Nuclear transport factor 2 family protein (Betaproteobacteria bacterium): what a minibinder needs at this site

The most distinctive residue of this site is an arginine on a strand, a positive charge with a histidine and a serine for neighbors. Around it lie a greasy patch of strand residues, a helical edge with a tryptophan and two methionines, and several lysines. The target is a Nuclear transport factor 2 family protein from a Betaproteobacteria bacterium, and the binder is a 66-residue minibinder. Structures and binding effects on this page are all computed; none has been measured.

Target sequence: MPHSLADKQAINDLVSRYNMAMDHAQANDWADTFTGDGELNIDGKTIAKGRAALVAMVENAAKGTYRGRHWVCNALIDGEGDTARLRMYVLSFNIVEGITPRVMGEYDDKLVRVNSEWKFKQRNITFVAGKSGIVR
Starting binder sequence: MDDDEDYLMSEEEWKELLVDLLGSDDEEENAELKAEIDEIFDKNPDLLLMDDVDLIDAVADALADQ

This is the structural model for those sequences.
């Protein structure tokens, strides 16, 4: 069954909840955007898997001096039924010393619908370019 | 397997990822890079408190600064 307009809106709401929770250090709200066994991966390597690890990631970030805002766009939603593939661009901003774009990345996500809610099963991040001048 | 447990990447595993991302196919160059990354983490213990991909860029920036 093709995804409905309501499914696509719910996936976009999921993405917004993810970014708002991360950017405001809301660790439980952020972990809630994943399935209980959800994974966050960078360039093929898992950096966090499971709720406790996902919560810890945001709690650790909240202890640091770094403050960020994630800007995402170019959502492509593929698949059907209770699974979806979501691709997006992301630009992170550092807002400690004004507004500084820092990292350009790409998301390639596996989403599942569980109990009428869309959640990240996997978020796969590719590091594309950074303020340091590296380009991948 | 490890899927029975939650997983959070350790500092040592981050260093391995960084060598993979920033290094080359030359083992000697990668060993030198690893030593530079070790020094960067020693001087910047808060790197693990950074957001997901921003840690990568911060290390790359520190490598460029020498």
């Amino acid at each position: 069954m093709p995804h409905s307009l309501a499914d696509k809106q719910a996936i976009n709401d999921l993405v917004s909840r993810y970014n708002m929770a991360m950017d405001h250090a809301q660790a439980n709200d952020w972990a809630d955007t994943f399935t209980g066994d959800g994974e966050l991966n960078i360039d093929g390597k898992t950096i966090a898997k499971g709720r406790a690890a996902l919560v810890a990631m945001v709690e650790n970030a909240a202890k640091g001096t770094y403050r960020g805002r994630h800007w995402v766009c170019n959502a492509l939603i593929d698949g059907e039924g209770d699974t979806a593939r979501l691709r997006m661009y992301v630009l992170s901003f550092n807002i400690v010393e004004g507004i500084t774009p820092r990292v350009m990345g790409e998301y390639d996500d596996k989403l599942v619908r569980v109990n009428s809610e869309w959640k990240f099963k996997q978020r796969n991040i590719t590091f594309v370019a950074g303020k340091s001048g590296i380009v991948r | 397997m490890d899927d029975d447990e939650d997983y959070l990447m350790s500092e040592e595993e981050w260093k391995e990822l960084l060598v993979d991302l920033l290094g080359s196919d030359d083992e000697e160059e990668n060993a030198e890079l690893k030593a530079e990354i070790d020094e960067i983490f020693d001087k910047n213990p808060d790197l693990l408190l950074m957001d997901d991909v921003d840690l990568i860029d911060a290390v790359a920036d520190a490598l460029a600064d020498q």

The arginine is the target's R102, and its neighbors are H70 and S92. In the starting model, the binder's D57 forms a salt bridge with R102, while the binder's D54 hydrogen-bonds to S92. The binder's N-terminal loop runs beside target residues 46 to 52, and its W14 and I56 rest on the greasy patch around the target's I42. Each round below tests one or more swaps on the baseline, meaning the best design so far.

Round 1 tries D51W on the starting design. Position 51 is in the loop just before the binder's helix 4, where D51 touches the target's Y66 and hydrogen-bonds to H70. Predicted binding to the target after D51W: improved, tentatively. W51 now lies against M22, D23, Y66, G68, R69 and H70. The likely reason is size: a broad aromatic ring covers far more of this mixed surface than a short acid does. D51W joins the baseline.

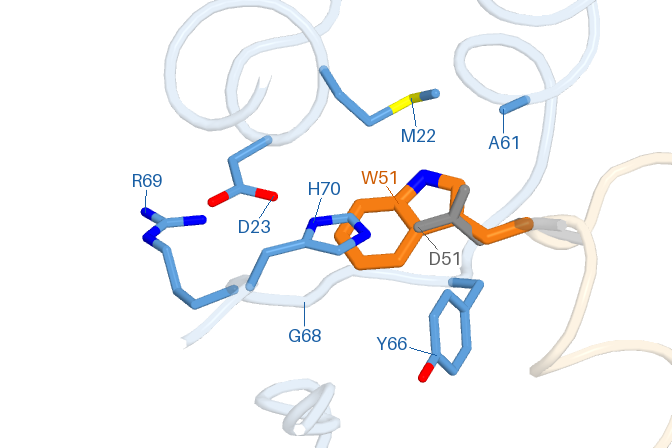
Close-up of D51W, with the old side chain in gray, the new one in orange and the target's M22, D23, A61, Y66, G68, R69 and H70 in blue. Dashes in these pictures mark polar contacts in a single prediction; only those that persist from model to model count as bonds in the text.

Round 2 pairs two swaps in the N-terminal loop, Y7G/M9Q. Y7 rests on the target's T46 and I47 and pairs backbone to backbone with K49; M9 touches I47 and pairs with its backbone. Computed scoring of Y7G/M9Q against the target places it below the running best. Both backbone pairings survive, and Q9 still touches I47, but G7 has no side chain to lay on T46 and I47. The neighboring D6 also loses its contacts with G50 and A52. The missing tyrosine ring probably matters, though this pair can't separate the two swaps. The baseline stays.

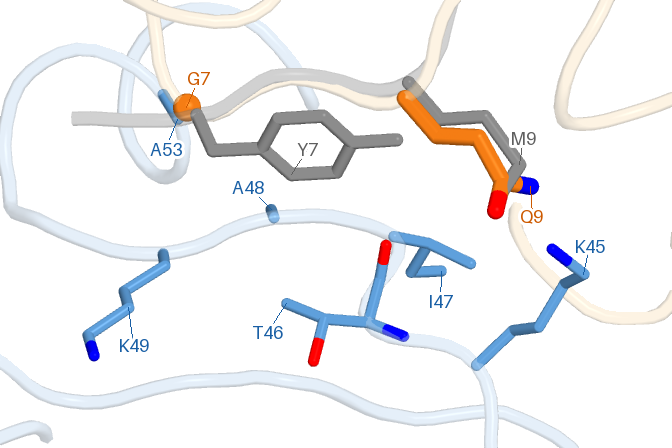
Close-up of Y7G/M9Q with the target's K45, T46, I47, A48, K49 and A53.

Round 3 tests M9L/D20Y. M9 has the I47 contacts just described, and D20, on helix 1, sits only loosely near the target's K45. When you put M9L/D20Y into the binder, predicted affinity for the target holds. L9 keeps the pairing with I47 and also reaches K45, while Y20 hovers near D43 without settling. Leucine and methionine are both greasy and similar in size, which probably explains why the loop tolerates the change. The baseline stays.

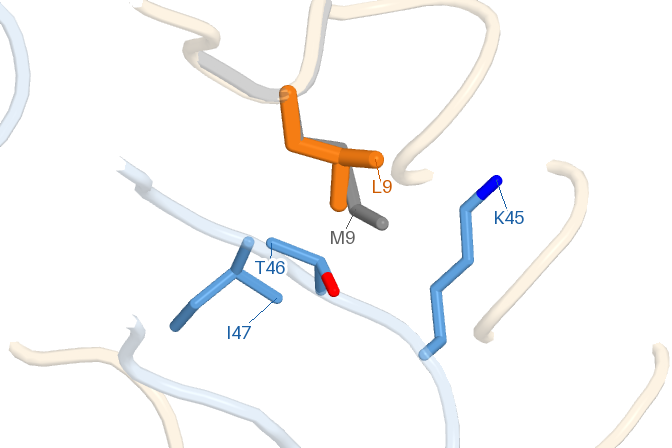
Close-up of M9L with the target's K45, T46 and I47.

Round 4 makes Y7G by itself. Y7 again starts with its ring on T46 and I47 and its backbone paired with K49. Binding after Y7G is predicted to be reduced, tentatively. The K49 pairing remains, the side-chain contacts go, and D6 again lets go of G50 and A52. With M9 untouched, the loss can be assigned to position 7, where an aromatic side chain seems to be worth more than bare backbone. The baseline stays.

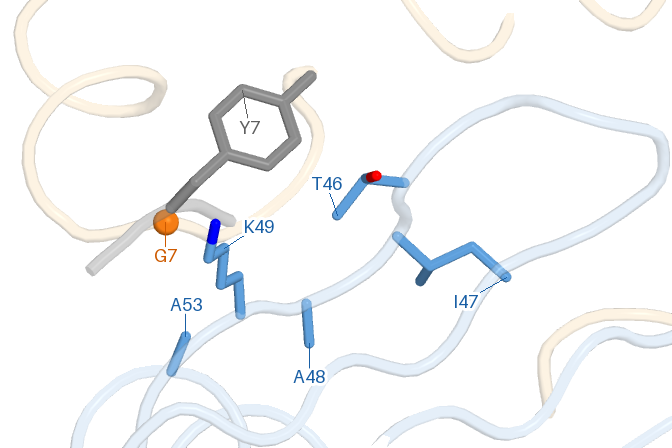
Close-up of Y7G with the target's T46, I47, A48, K49 and A53.

Round 5 combines L49N/D52Y. L49, at the end of helix 3, touches the target's N60, K63 and G64. D52, at the start of helix 4, is only loosely placed near L40, I42, I47, M57 and I125. Modelled scoring of L49N/D52Y puts it below the running best. Y52 settles onto all five of those greasy residues plus F127, whereas N49 keeps only N60 and gains a backbone pairing with A61. The new tyrosine contacts look favorable, so the contacts alone don't explain the drop, and the pair leaves open which swap is responsible. The baseline stays.

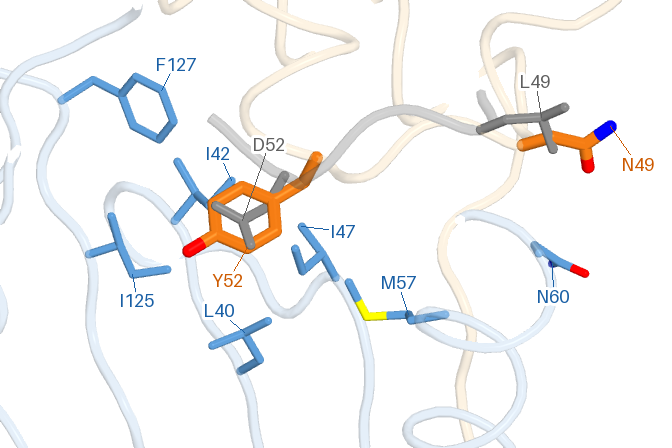
Close-up of L49N/D52Y with the target's L40, I42, I47, M57, N60, I125 and F127.

Round 6 tries D52Y/V53E, two neighbors on helix 4. D52 is the loosely placed acid of the previous round, and V53 touches the target's I42, V103 and I125. With D52Y/V53E in the binder, affinity for the target is predicted to rise. Y52 rests on L40, I42, I47, M57 and I125. E53 forms a salt bridge with R102 and hydrogen bonds with H70 and S92. A plausible reading is that the greasy patch gets an aromatic ring and the arginine gets an opposite charge, but the two shares aren't separated here. Both swaps join the baseline.

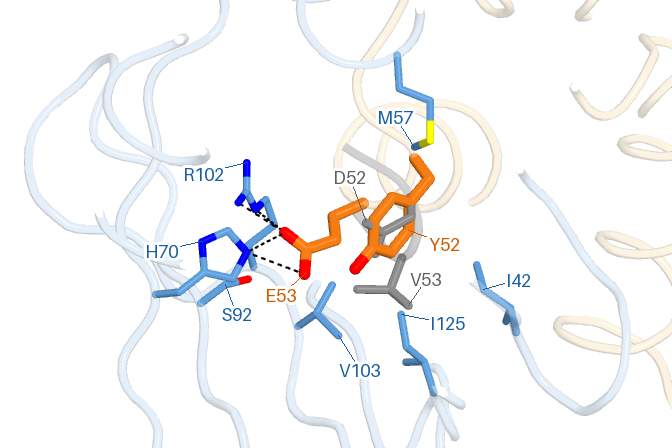
Close-up of D52Y/V53E with the target's I42, M57, H70, S92, R102, V103 and I125.

Round 7 swaps D3L near the binder's N-terminus, where D3 has no steady contact with the target. Predicted binding to the target after D3L: unchanged, tentatively. L3 comes only loosely near K49. A residue this far out at the edge probably has little to gain or lose. The baseline stays.

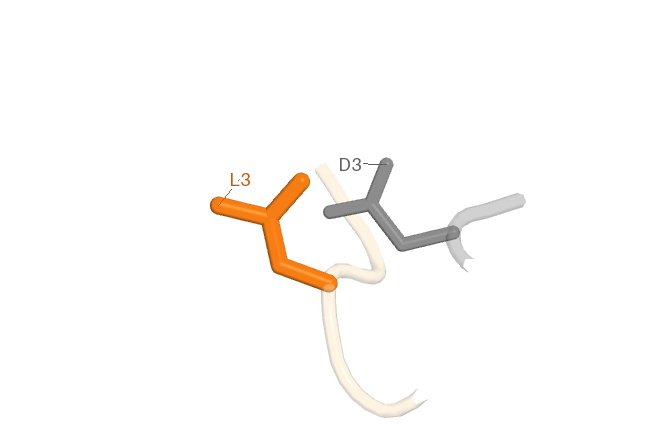
Close-up of D3L, with no target residue close enough to be drawn.

Round 8 is D26S, in the loop after helix 1. D26 has no steady contact with the target either. Computed scoring of D26S places it level with the running best. S26 makes no steady contact, which fits a position that faces away from the interface. The baseline stays.

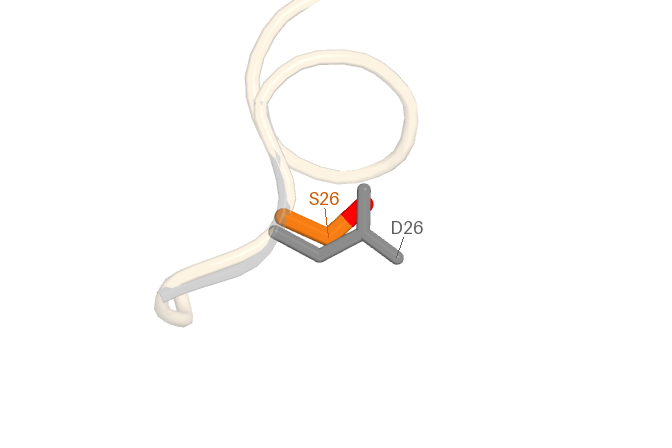
Close-up of D26S, with no target residue close enough to be drawn.

Round 9 swaps L8M in the N-terminal loop, where L8 rests on the target's A53. When you put L8M into the binder, predicted affinity for the target holds. M8 keeps A53 and adds M57, while Y7 next door loses its contact with I47. One greasy side chain replaces another, and the small gain and loss may simply cancel. The baseline stays.

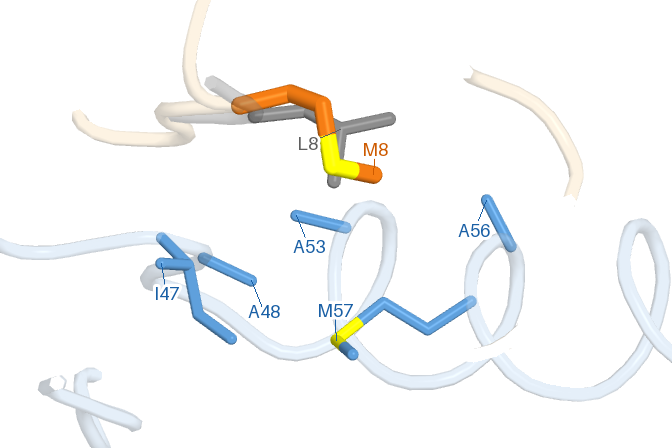
Close-up of L8M with the target's I47, A48, A53, A56 and M57.

Round 10 joins L49N/W51F. In the present baseline L49 touches N60 and pairs backbone to backbone with A61, and W51 lies across M22, W30, M57, V58, A61 and Y66. Binding after L49N/W51F is predicted to be strongly reduced. N49 keeps the backbone pairing but loses N60; F51 keeps M22, W30, M57 and A61 but loses V58 and Y66. The smaller ring and the polar side chain both cover less greasy surface, and either could contribute. The baseline stays.

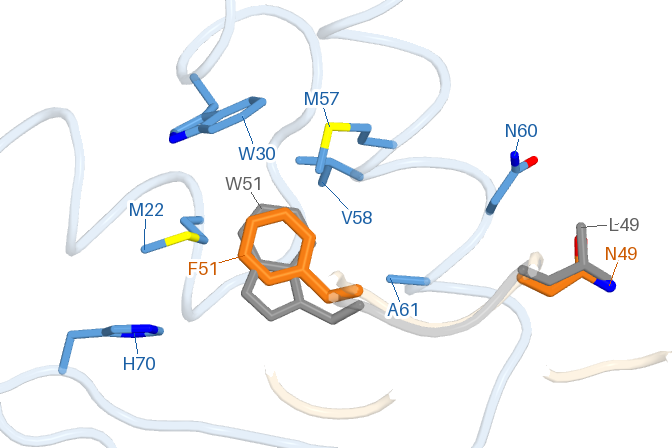
Close-up of L49N/W51F with the target's M22, W30, M57, V58, N60, A61 and H70.

Round 11 pairs Y52K/D54P on helix 4. Y52 sits on the greasy patch, and D54 holds a salt bridge with R102. Modelled scoring of Y52K/D54P places it below the running best. K52 touches only I47 and M57, and P54 rests on Y66, R102 and V103 with no charge to offer the arginine. Each swap gives up something that suits its surroundings, so the blame can't be divided. The baseline stays.

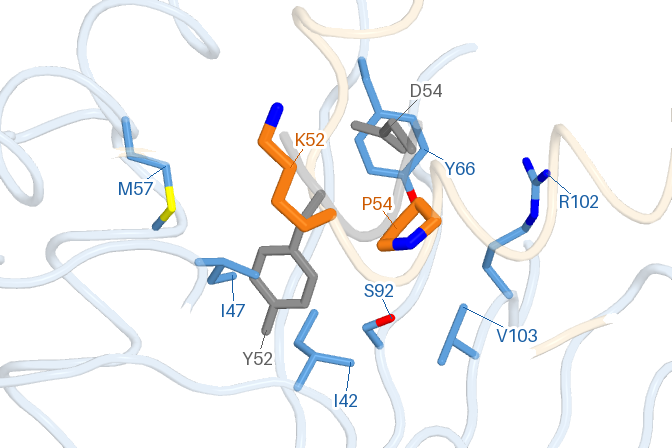
Close-up of Y52K/D54P with the target's I42, I47, M57, Y66, S92, R102 and V103.

Round 12 tests D6N/D20Y. D6 touches G50 and its side chain hydrogen-bonds to the backbone of A52; D20 now forms a salt bridge with K45. With D6N/D20Y in the binder, affinity for the target is predicted to hold. N6 keeps G50 and hydrogen-bonds to the backbone of both R51 and A52. Y20 gives up the salt bridge, touches D43 and hydrogen-bonds to R136 through its own backbone. Asparagine can probably stand in for aspartate here because the partner is backbone, not a charged side chain. The baseline stays.

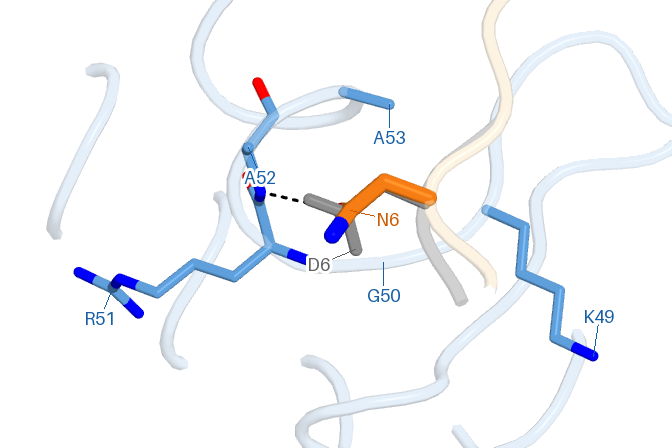
Close-up of D6N with the target's K49, G50, R51, A52 and A53.

Round 13 brings together M9L/L49N. M9 touches I47 and pairs with its backbone; L49 touches N60 and pairs with A61. Predicted binding to the target after M9L/L49N: reduced, tentatively. L9 keeps its I47 contacts and adds K45, and N49 keeps both of its own. Elsewhere Y7 loses I47 and D20 loses its salt bridge with K45. The direct contacts barely change, so they don't account for the drop. The baseline stays.

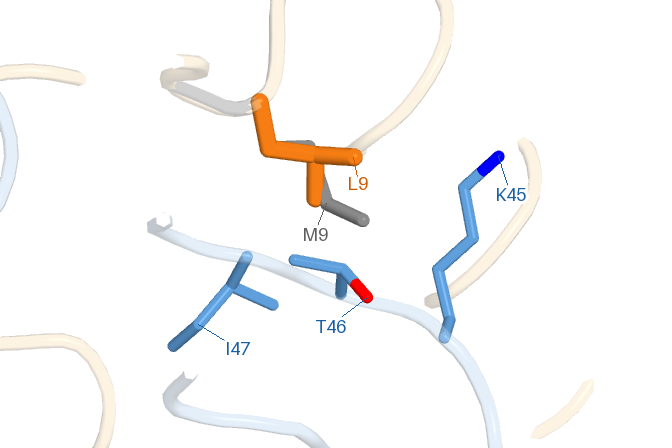
Close-up of M9L with the target's K45, T46 and I47.

Round 14 swaps E53K. E53 forms the salt bridge with R102 and the hydrogen bonds with H70 and S92. Computed scoring of E53K places it far below the running best. K53 touches H70, V90, V103 and I125 and hydrogen-bonds to Y107, but its link to R102 is gone. Charge is the likely reason: a lysine puts a second positive charge near the arginine, where the glutamate had balanced it. The baseline stays.

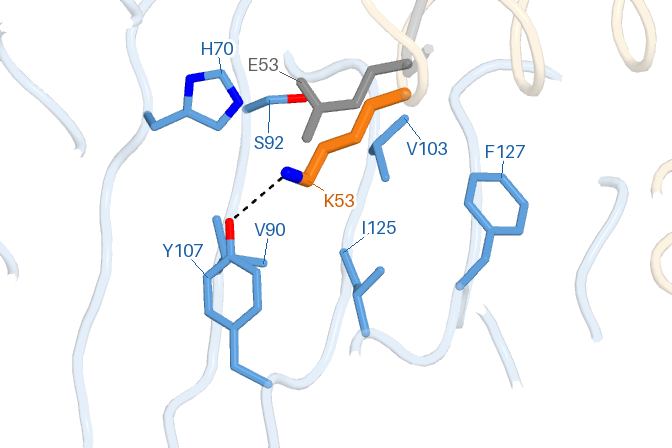
Close-up of E53K with the target's H70, V90, S92, V103, Y107, I125 and F127.

Round 15 makes W51F alone. W51 covers M22, W30, M57, V58, A61 and Y66. When you put W51F into the binder, predicted affinity for the target falls sharply. F51 holds M22, M57, A61 and Y66 but no longer reaches W30 or V58. The smaller ring probably leaves part of this surface uncovered. The binder's D4 also ends up near the target's D37, a pairing of like charges. The baseline stays.

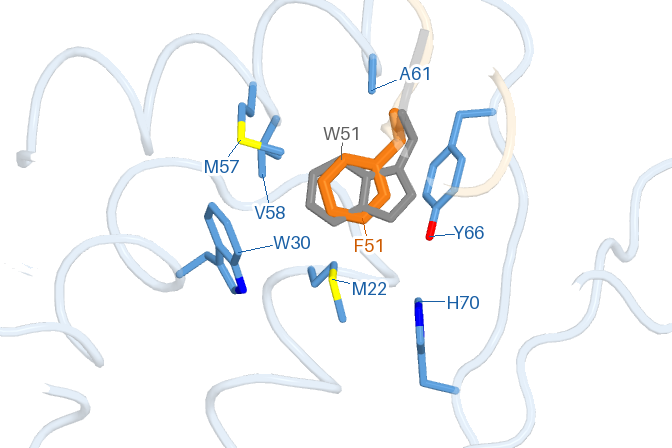
Close-up of W51F with the target's M22, W30, M57, V58, A61, Y66 and H70.

Round 16 swaps Y52M. Y52 rests on L40, I42, I47, M57 and I125. Binding after Y52M is predicted to be reduced, tentatively. M52 keeps four of those contacts and loses M57, and W14 loses I47. Methionine is greasy but lacks an aromatic ring, which may be why it falls short. The baseline stays.

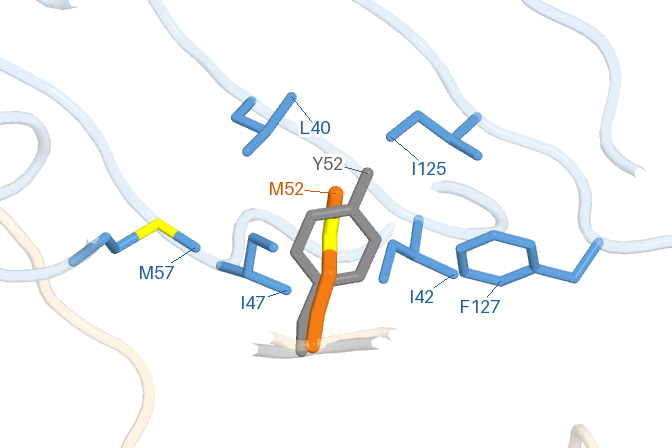
Close-up of Y52M with the target's L40, I42, I47, M57, I125 and F127.

The overall best is therefore the starting design with D51W/D52Y/V53E, and it is predicted to bind far better than the start.

Final binder sequence: MDDDEDYLMSEEEWKELLVDLLGSDDEEENAELKAEIDEIFDKNPDLLLMWYEDLIDAVADALADQ

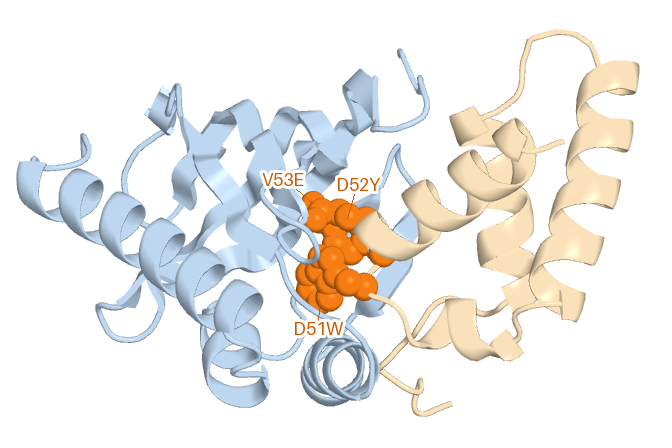
The whole final complex, with the target in pale blue, the binder in pale orange and the side chains that differ from the start as orange spheres.

What this target wants, as far as the predictions go, is concentrated in binder positions 51 to 54. Position 51 favors tryptophan over both aspartate and phenylalanine, to cover the surface between M22, W30 and Y66. Position 52 favors tyrosine on the patch formed by L40, I42, I47, M57 and I125; methionine does worse alone, and lysine does worse alongside D54P. Position 53 favors a negative side chain facing R102, H70 and S92, and a positive one there is the thing to avoid. An acid at 54 also pairs with R102, though its value is untested on its own.

In the N-terminal loop, the predictions favor keeping the aromatic Y7. Positions 8 and 9 accept a swap between leucine and methionine, the latter tested only in pairs, and position 6 seems to accept asparagine. D20Y comes out level in both of its pairs. L49N is present in three losing combinations and never tested alone, so keeping leucine at 49 is the cautious choice. Positions 3 and 26 touch little and offer little leverage on binding.